A tryptophan on one of the target's helices is the landmark of this site, with aliphatic side chains around it and a run of acidic residues farther along. The target is a nucleotidyltransferase domain-containing protein from Cytophagaceae, possibly a single domain of it, and the binder is a nanobody. All structures and binding outcomes here come from computer prediction, not from measurement.

Target sequence: MNKYGLDNDVLAEIAAIFEQYPPVSRVVLFGSRAMGTHRPGSDIDLAIEGDDLGLWDIVNLLDALEELDLLYSFDLLNRQNIAEPALIDHINRVGVPIYNRLPVTAS

Starting nanobody: EVQLVESGGGLVQAGESLRLSCAASGSILGTNPAGWYRQPPGKQREGVAAITKKGKTNYAESVKGRFAISKANAKNTVYLQMNSLRPEDTAVYYCKVADKGVDYWGQGTQVTVSS

The predicted pose of the binder on its target:
């Protein structure tokens, strides 16, 4: 169990969901778990980044995460749609990247 | 084979409410996400609201606070409660369920909101 209250196996399962969803490029953990102030029942708060993410993409990803049948509840936000300055500052200040899609480099 | 049947559409005045229903065959709503889309006159179909199999909801910004999606798994039915209707909400409303990588759509129900 790491300082976010999530062990590496849980984080790997979460990352695998996003890896299977190509429009997603990056996922950032925020909220109480990112700050270390969470309780055992705290949500896993995720901000997702990617191209052309819409309402159905969020619901498909949330549904896939719930299918993992973990003891956690998820809250997913599309980072591009976040307009509240306090939330943007929070994510920038305490956010923890938990998934980054490796670029297909032609270097 | 999945079948979806929408009902509850009609003509209402601005500010009034309607409740749409989508009856699905089988037990598909207990194991799959569902949602509502709409197609306004002369526009492309757009997402309105969606609900996960475990009941988490998401809404288009234009309907937040006015529309509420819900479901009754025992009745295999998903609902859209539409409050404070505006003329801009005039559209054909479609139910959608995703199952095993396939999207299933209802035939649509017309909602017309007069000023």
């Amino acid at each position: 169990m790491n300082k976010y209250g999530l062990d590496n196996d849980v984080l790997a399962e979460i990352a695998a969901i996003f890896e299977q969803y190509p429009p997603v490029s990056r996922v950032v953990l925020f909220g109480s778990r990112a700050m270390g102030t969470h309780r055992p029942g705290s949500d896993i708060d995720l901000a997702i980044e990617g191209d052309d993410l819409g309402l159905w993409d969020i619901v498909n990803l949330l549904d896939a995460l719930e299918e993992l049948d973990l003891l956690y509840s998820f809250d997913l936000l599309n980072r591009q749609n976040i307009a509240e300055p306090a939330l943007i500052d929070h994510i920038n200040r305490v956010g923890v990247p938990i998934y980054n899609r490796l670029p297909v480099t032609a270097s | 084979e999945v079948q979806l049947v929408e009902s509850g559409g009609g003509l209402v005045q601005a500010g009034e409410s309607l409740r749409l229903s989508c009856a699905a065959s089988g037990s598909i709503l207990g194991t799959n996400p569902a949602g509502w889309y709409r197609q306004p006159p002369g526009k492309q179909r757009e997402g309105v609201a969606a609900i996960t199999k475990k009941g988490k909801t998401n809404y288009a910004e234009s309907v937040k606070g006015r529309f509420a999606i819900s479901k009754a798994n025992a009745k295999n039915t998903v609902y859209l409660q539409m409050n404070s209707l505006r003329p801009e909400d005039t559209a054909v409303y479609y139910c959608k369920v995703a199952d095993k990588g396939v999207d299933y759509w209802g035939q649509g129900t017309q909602v017309t909101v007069s000023s």

Residues are numbered sequentially along each chain, without an antibody numbering scheme. On the target, the tryptophan is Trp56, the aliphatic residues are Leu55, Ile58, Val59 and Leu62, and the acidic ones are Asp63, Glu66, Glu67 and Asp69. The starting binder meets Trp56 with Tyr37, Ala50, Lys96 and Ala98, while its CDR2 loop presents Thr52, Lys53 and Lys54 to the acids. Every substitution below is in the binder, and each design is compared with the working design, the best so far, which at first is the starting nanobody.

We begin in CDR1 with Ala34→Phe, which ranks about the same. The alanine only grazes target Trp56, and the phenylalanine variant cannot be placed reliably on the target, so there is no evidence that the ring finds a partner. Ala34 stays.

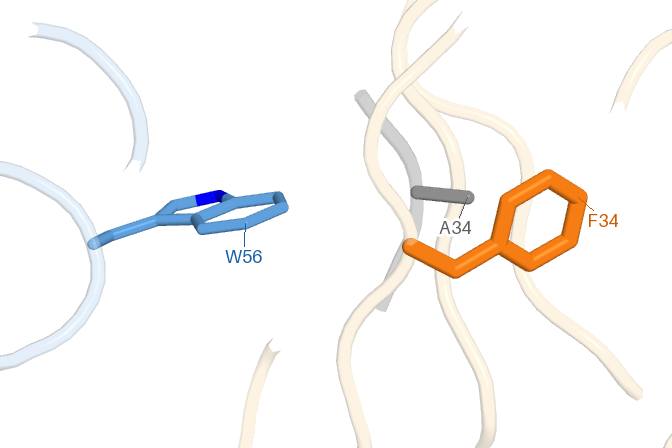
Binder Ala34→Phe near target Trp56, with the old side chain in gray, the new one in orange and target residues in blue, as in all the close-ups. Here and below, any dashes link polar atoms that lie close in one sampled model; the text goes by what most predictions agree on, which may be fewer bonds.

Combining Thr52→Ile, Lys56→Leu and Tyr59→Asn in CDR2 gives a predicted loss. Thr52 lies against target Leu62, Asp63 and Glu66 and hydrogen-bonds to Glu66, Lys56 hydrogen-bonds to the backbone of target Phe74, and Tyr59 just brushes target Leu55. The variant's position is uncertain. Isoleucine and leucine side chains cannot form hydrogen bonds, which may matter, but no single substitution can be blamed.

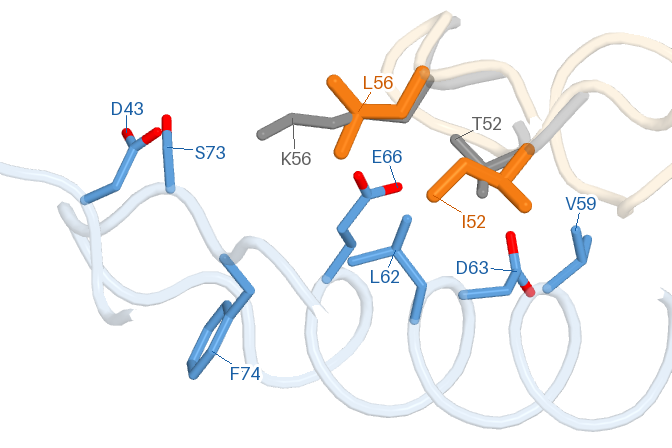
Thr52→Ile and Lys56→Leu laid onto the earlier design's pose, near target Leu62, Asp63, Glu66 and Phe74.

The set Thr52→Asp, Lys54→Arg and Tyr59→Phe is disfavored by the calculation, again without a trustworthy structure. Lys54 ordinarily bonds to the backbone of target Glu66 and forms a salt bridge with Asp69, and arginine retains its charge. Aspartate at 52, however, would put a negative charge beside target Asp63 and Glu66. Repulsion is a plausible cause, though this design does not isolate it.

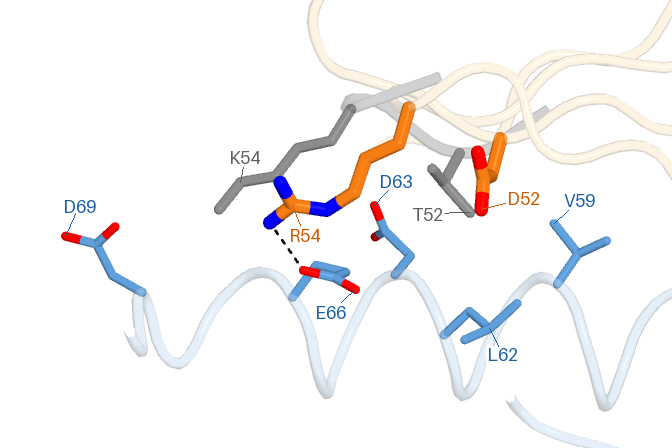
Lys54→Arg and Thr52→Asp with target Leu62, Asp63, Glu66 and Asp69.

With Gly35→Phe in CDR1, the design ranks worse. The glycine makes only glancing contact with target Trp56, and the variant has no dependable pose. Perhaps there is no room for a ring, since a residue can contribute few contacts and still need to be small.

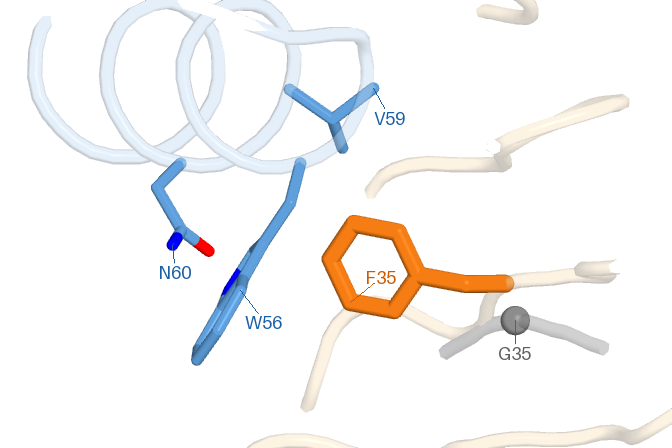
Gly35→Phe beside target Trp56, Val59 and Asn60.

Pro33→Ile, also in CDR1, brings a predicted gain. Proline rests against target Asp63 alone, whereas isoleucine keeps that contact and reaches Trp56, Val59 and Asn60. Binder Asn58 also comes to touch target Val59. The branched side chain probably helps by covering nonpolar helix surface that proline leaves open. This becomes the working design.

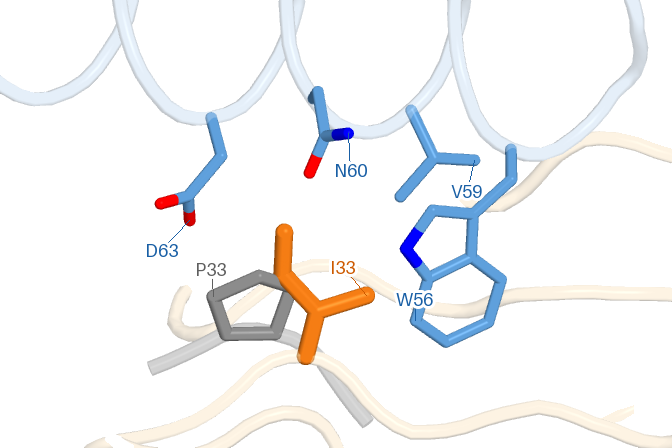
Pro33→Ile among target Trp56, Val59, Asn60 and Asp63.

At the same position, Ile33→Phe is predicted to bind much more weakly. The isoleucine's snug set of contacts gives way to a complex that cannot be modelled with confidence. Both residues are hydrophobic, so the likely difference is size and shape, with a rigid ring fitting poorly where a branched chain fits well.

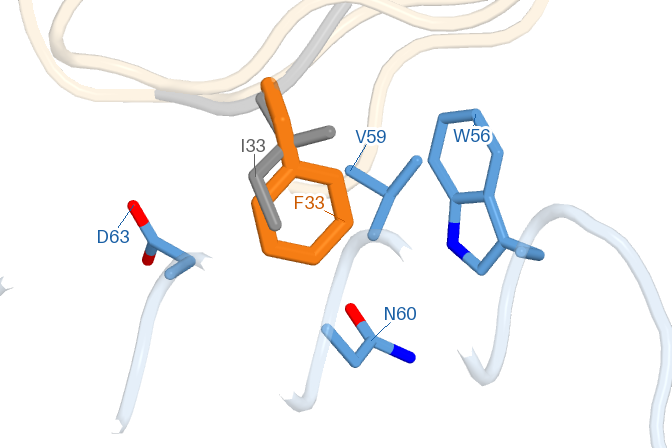
Ile33→Phe with target Trp56, Val59, Asn60 and Asp63.

Tyr59→Phe, now tested alone, leaves the ranking essentially unchanged. Either ring only skims target Leu55, so the hydroxyl appears to do little at the interface. The working design keeps its tyrosine.

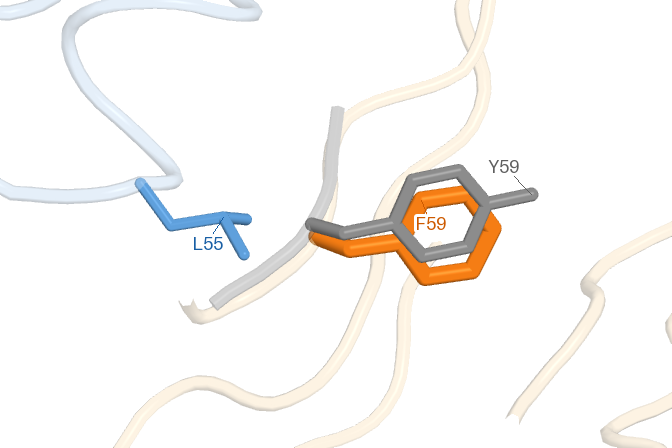
Binder Tyr59→Phe near target Leu55.

For Ala50→Ser in CDR2, the calculation shows no clear preference. Alanine contacts target Trp56 and Val59, while serine contacts Leu55 and Val59. Elsewhere, binder Thr52 gains contact with target Glu66, and binder Asn58 loses Val59. These exchanges may simply cancel, and Ala50 is retained.

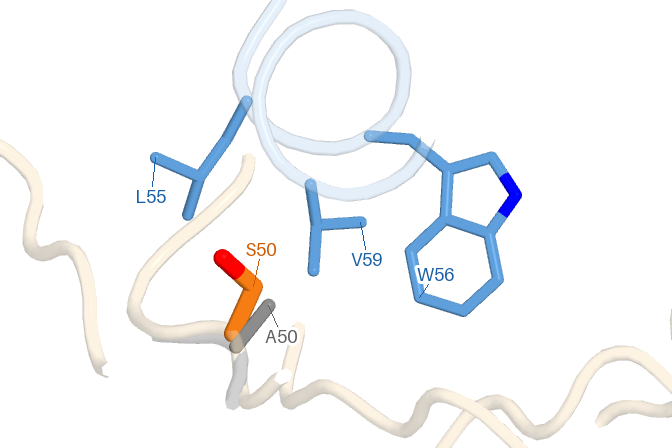
Ala50→Ser against target Leu55, Trp56 and Val59.

Tyr59→Leu makes no appreciable difference to the prediction and is not adopted. Like tyrosine and phenylalanine, leucine is only marginally in contact with target Leu55. Binder position 59 seems to lie at the rim of the interface, where an aromatic ring is optional.

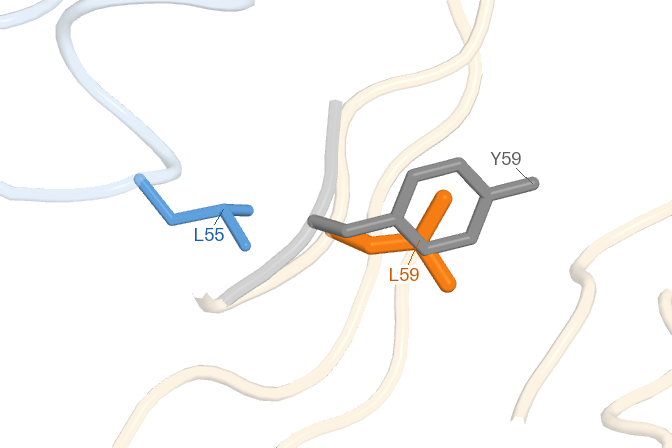
Binder Tyr59→Leu near target Leu55.

When Lys53→Arg and Lys54→Arg in CDR2 are joined by Lys96→Leu in CDR3, the modelled interface improves. Arg53 preserves the backbone hydrogen bond to target Asp63 and the salt bridges with Asp63 and Glu67, and now also lies against Glu67. Arg54 keeps the lysine's contacts with target Glu66 and Asp69 and adds a salt bridge to Glu67. Leu96 touches target Trp56, as the lysine did.

Arginine's broad charged group can span neighboring carboxylates, and leucine offers the tryptophan an uncharged partner. Either effect could contribute, so the credit stays with the set, and all three substitutions enter the working design.

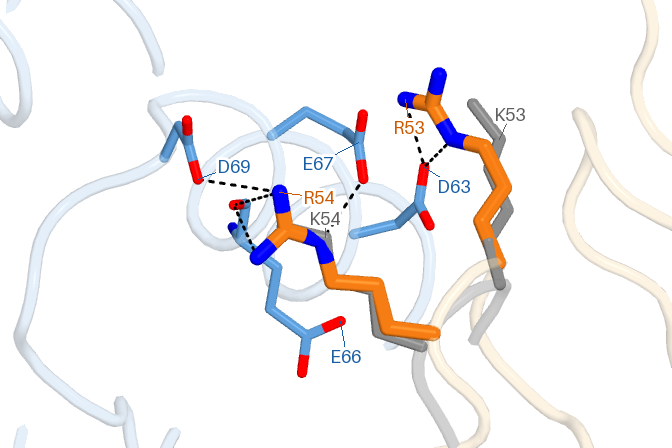
Lys53→Arg and Lys54→Arg facing target Asp63, Glu66, Glu67 and Asp69.

Asp103→Ser in CDR3 produces a predicted loss. In the working design, the aspartate sits against target Trp56 and hydrogen-bonds to it, presumably through the indole NH. The shorter serine hardly reaches the ring, and binder Thr52 also loses contact with target Asp63. A tryptophan is mostly nonpolar, but it can still benefit from a well-placed acceptor.

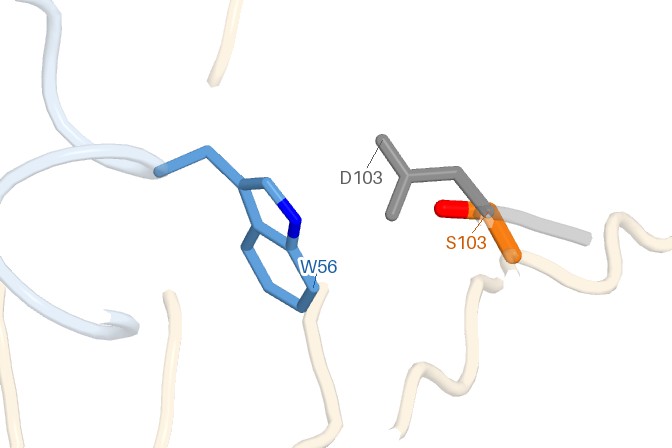
Asp103→Ser beside target Trp56.

Next comes Asn58→Leu in CDR2, a large predicted gain. The asparagine touches only target Val59, while leucine nestles among target Leu55, Ile58, Val59 and Leu62. Binder Tyr37, in the framework, also gains a hydrogen bond to the backbone of target Trp56. Replacing a polar amide with a hydrocarbon of similar size probably lets this aliphatic patch be buried at little cost. Leu58 is carried forward.

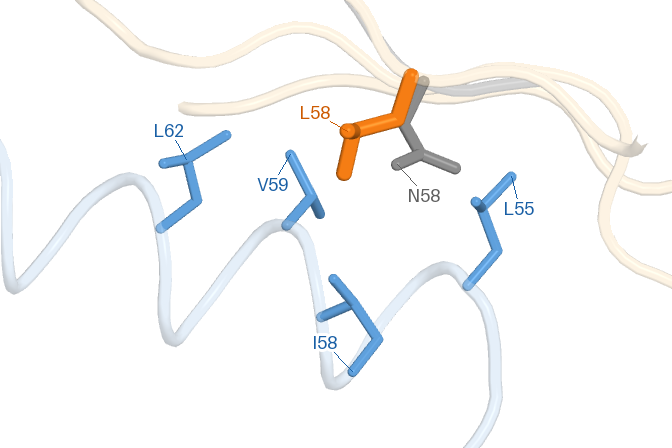
Binder Asn58→Leu among target Leu55, Ile58, Val59 and Leu62.

Together, Lys56→Arg in CDR2 with Ala98→Asn and Asp99→Leu in CDR3 rank level with the working design. Arg56 maintains the contacts with target Leu62 and the Phe74 backbone and adds a salt bridge to Glu66. Position 98 remains peripheral, grazing target Trp56 and now Asn60, and position 99 has no steady contact either way. An extra salt bridge does not guarantee a predicted gain, and the set is left behind.

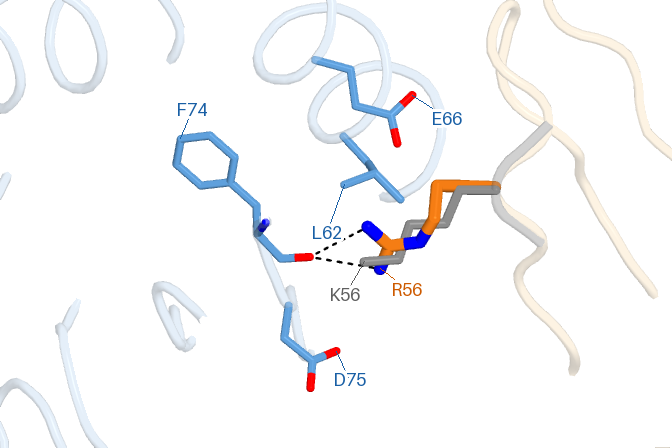
Binder Lys56→Arg with target Leu62, Glu66, Phe74 and Asp75.

The charge reversal Arg54→Glu makes the modelled interface deteriorate. By this stage the arginine's salt bridges no longer appear, but it still lies against target Glu66 and hydrogen-bonds to its backbone. Glutamate gives up both interactions and brings a negative charge close to target Glu66 and Glu67, where it is probably repelled.

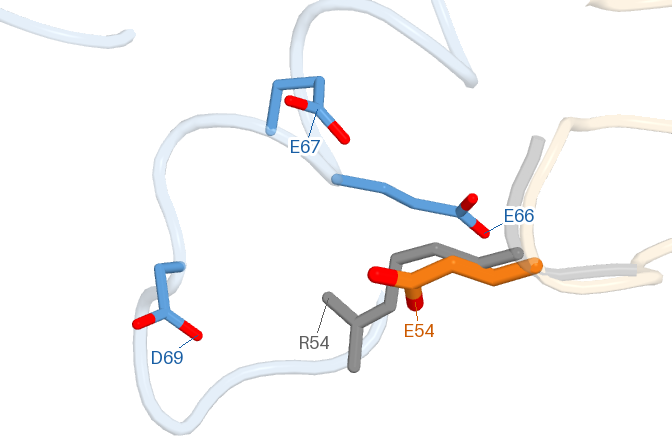
Arg54→Glu near target Glu66, Glu67 and Asp69.

Thr52→Arg is strongly disfavored by the calculation. Threonine fits among target Leu62, Asp63 and Glu66 and hydrogen-bonds to the last of these, while the arginine variant yields no reliable arrangement. The charge complements the target, so bulk is the likelier problem. Isoleucine and aspartate here also belonged to designs that ranked worse, which is consistent with a need for a small, neutral hydrogen-bond donor.

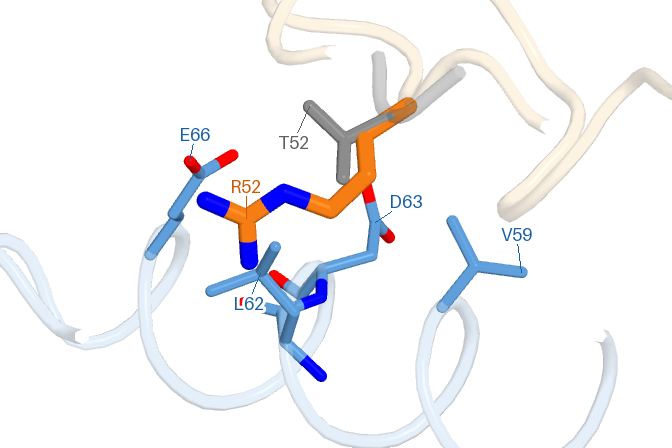
Thr52→Arg laid onto the earlier design's pose, with target Val59, Leu62, Asp63 and Glu66.

A design carrying Ala34→Ile, Arg53→His and Lys56→Ile ranks far worse. Ile34, like alanine, scarcely meets target Trp56. His53 hydrogen-bonds to target Asp63 but lacks the salt bridges to Asp63 and Glu67, and Ile56 stays against target Leu62 but loses the bond to the Phe74 backbone. Binder Thr52 also parts from target Glu66, and Ala50 from Trp56. Removing positive charge opposite an acidic surface is a likely cause, although the substitutions cannot be separated.

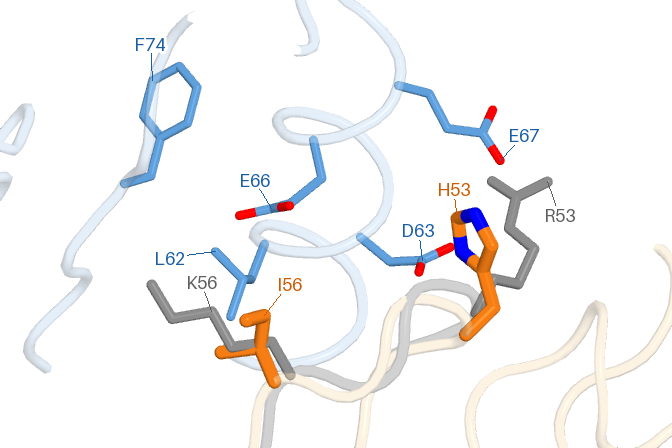
Arg53→His and Lys56→Ile with target Leu62, Asp63, Glu66, Glu67 and Phe74.

Ile28→Ser in CDR1 is neutral in the calculation. Neither residue makes steady contact with the target, which would explain why a considerable change in chemistry goes unnoticed. Ile28 remains.

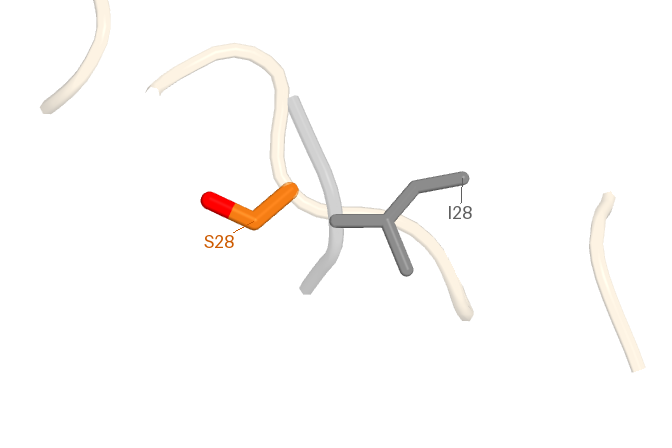
Ile28→Ser, with no target residue close enough to be drawn.

With Arg53→Gln alone, the nanobody is predicted to bind far more weakly. Glutamine keeps the backbone hydrogen bond to target Asp63 and hydrogen-bonds to Glu67, but the salt bridges and close packing with both are gone. Binder Leu58 also loses target Leu55. Taken with the histidine design, this suggests that hydrogen bonding cannot replace a full positive charge at 53.

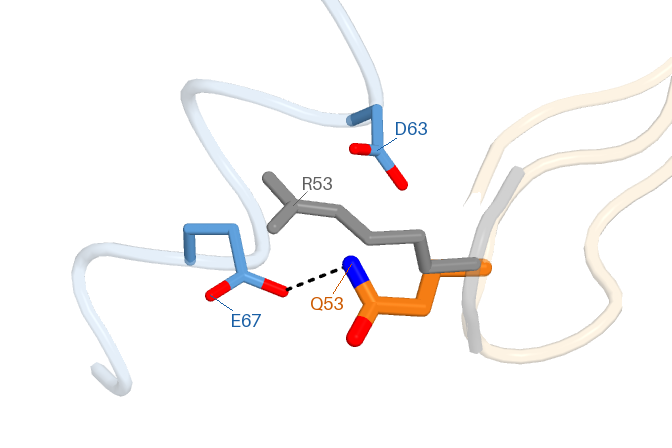
Arg53→Gln facing target Asp63 and Glu67.

Leu96→Tyr in CDR3 gives a large predicted loss. Both side chains contact target Trp56, but the surroundings shift. Binder Tyr37 trades its hydrogen bond to the Trp56 backbone for one to the side chain, Ile33 loses target Asn60, and Ala50 loses target Leu55. The larger ring may nudge the helix out of its seat, disturbing contacts well beyond the substitution.

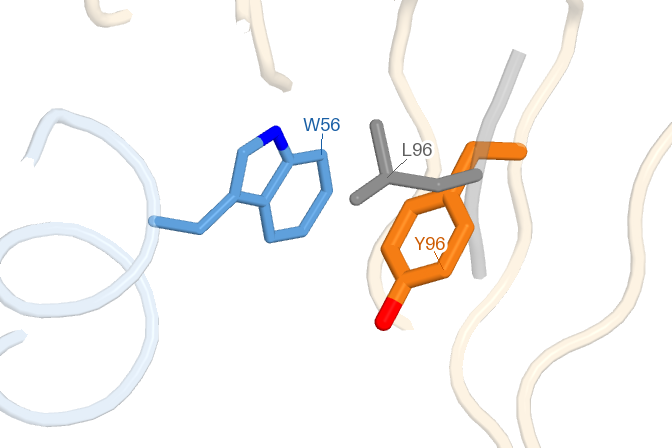
Leu96→Tyr against target Trp56.

The best design overall is therefore the one completed by Asn58→Leu, which also carries Pro33→Ile, Lys53→Arg, Lys54→Arg and Lys96→Leu. It ranks far better than the starting nanobody, though its predicted interface is only moderately confident.

Final nanobody: EVQLVESGGGLVQAGESLRLSCAASGSILGTNIAGWYRQPPGKQREGVAAITRRGKTLYAESVKGRFAISKANAKNTVYLQMNSLRPEDTAVYYCLVADKGVDYWGQGTQVTVSS

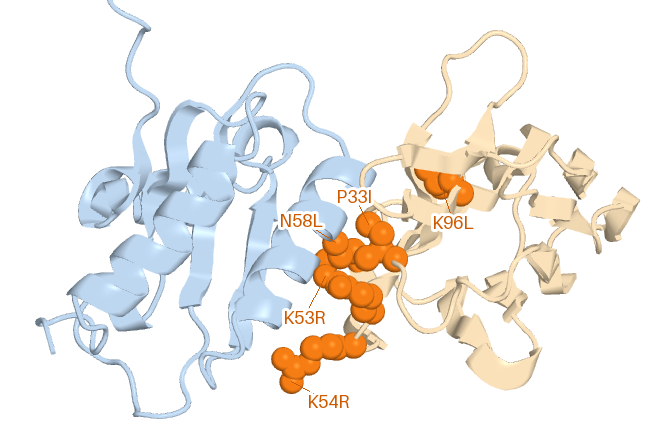
The whole final complex, with the target in pale blue, the binder in pale orange and the side chains that differ from the start as orange spheres.

On the nonpolar part of this target, the predictions favor medium-sized aliphatic side chains. Binder Leu58 covers target Leu55, Ile58, Val59 and Leu62, while Ile33 and Leu96 flank target Trp56, with a small residue at 50 also meeting the helix. The tryptophan takes polar partners too, with binder Asp103 hydrogen-bonding to it and Tyr37 to its backbone.

On the acidic part, the predictions favor positive charge, above all at binder position 53, where arginine bridges target Asp63 and Glu67. Position 54 suits a basic residue beside target Glu66, lysine or arginine at 56 reaches the Phe74 backbone, and 52 is best left as a compact threonine bonded to Glu66. Binder positions 28 and 59 appear to offer little. The things to avoid are aromatic rings at 33, 35 and 96, a bulky residue at 52, shortening Asp103 to serine, a neutral residue at 53, and negative charge facing the target's acids.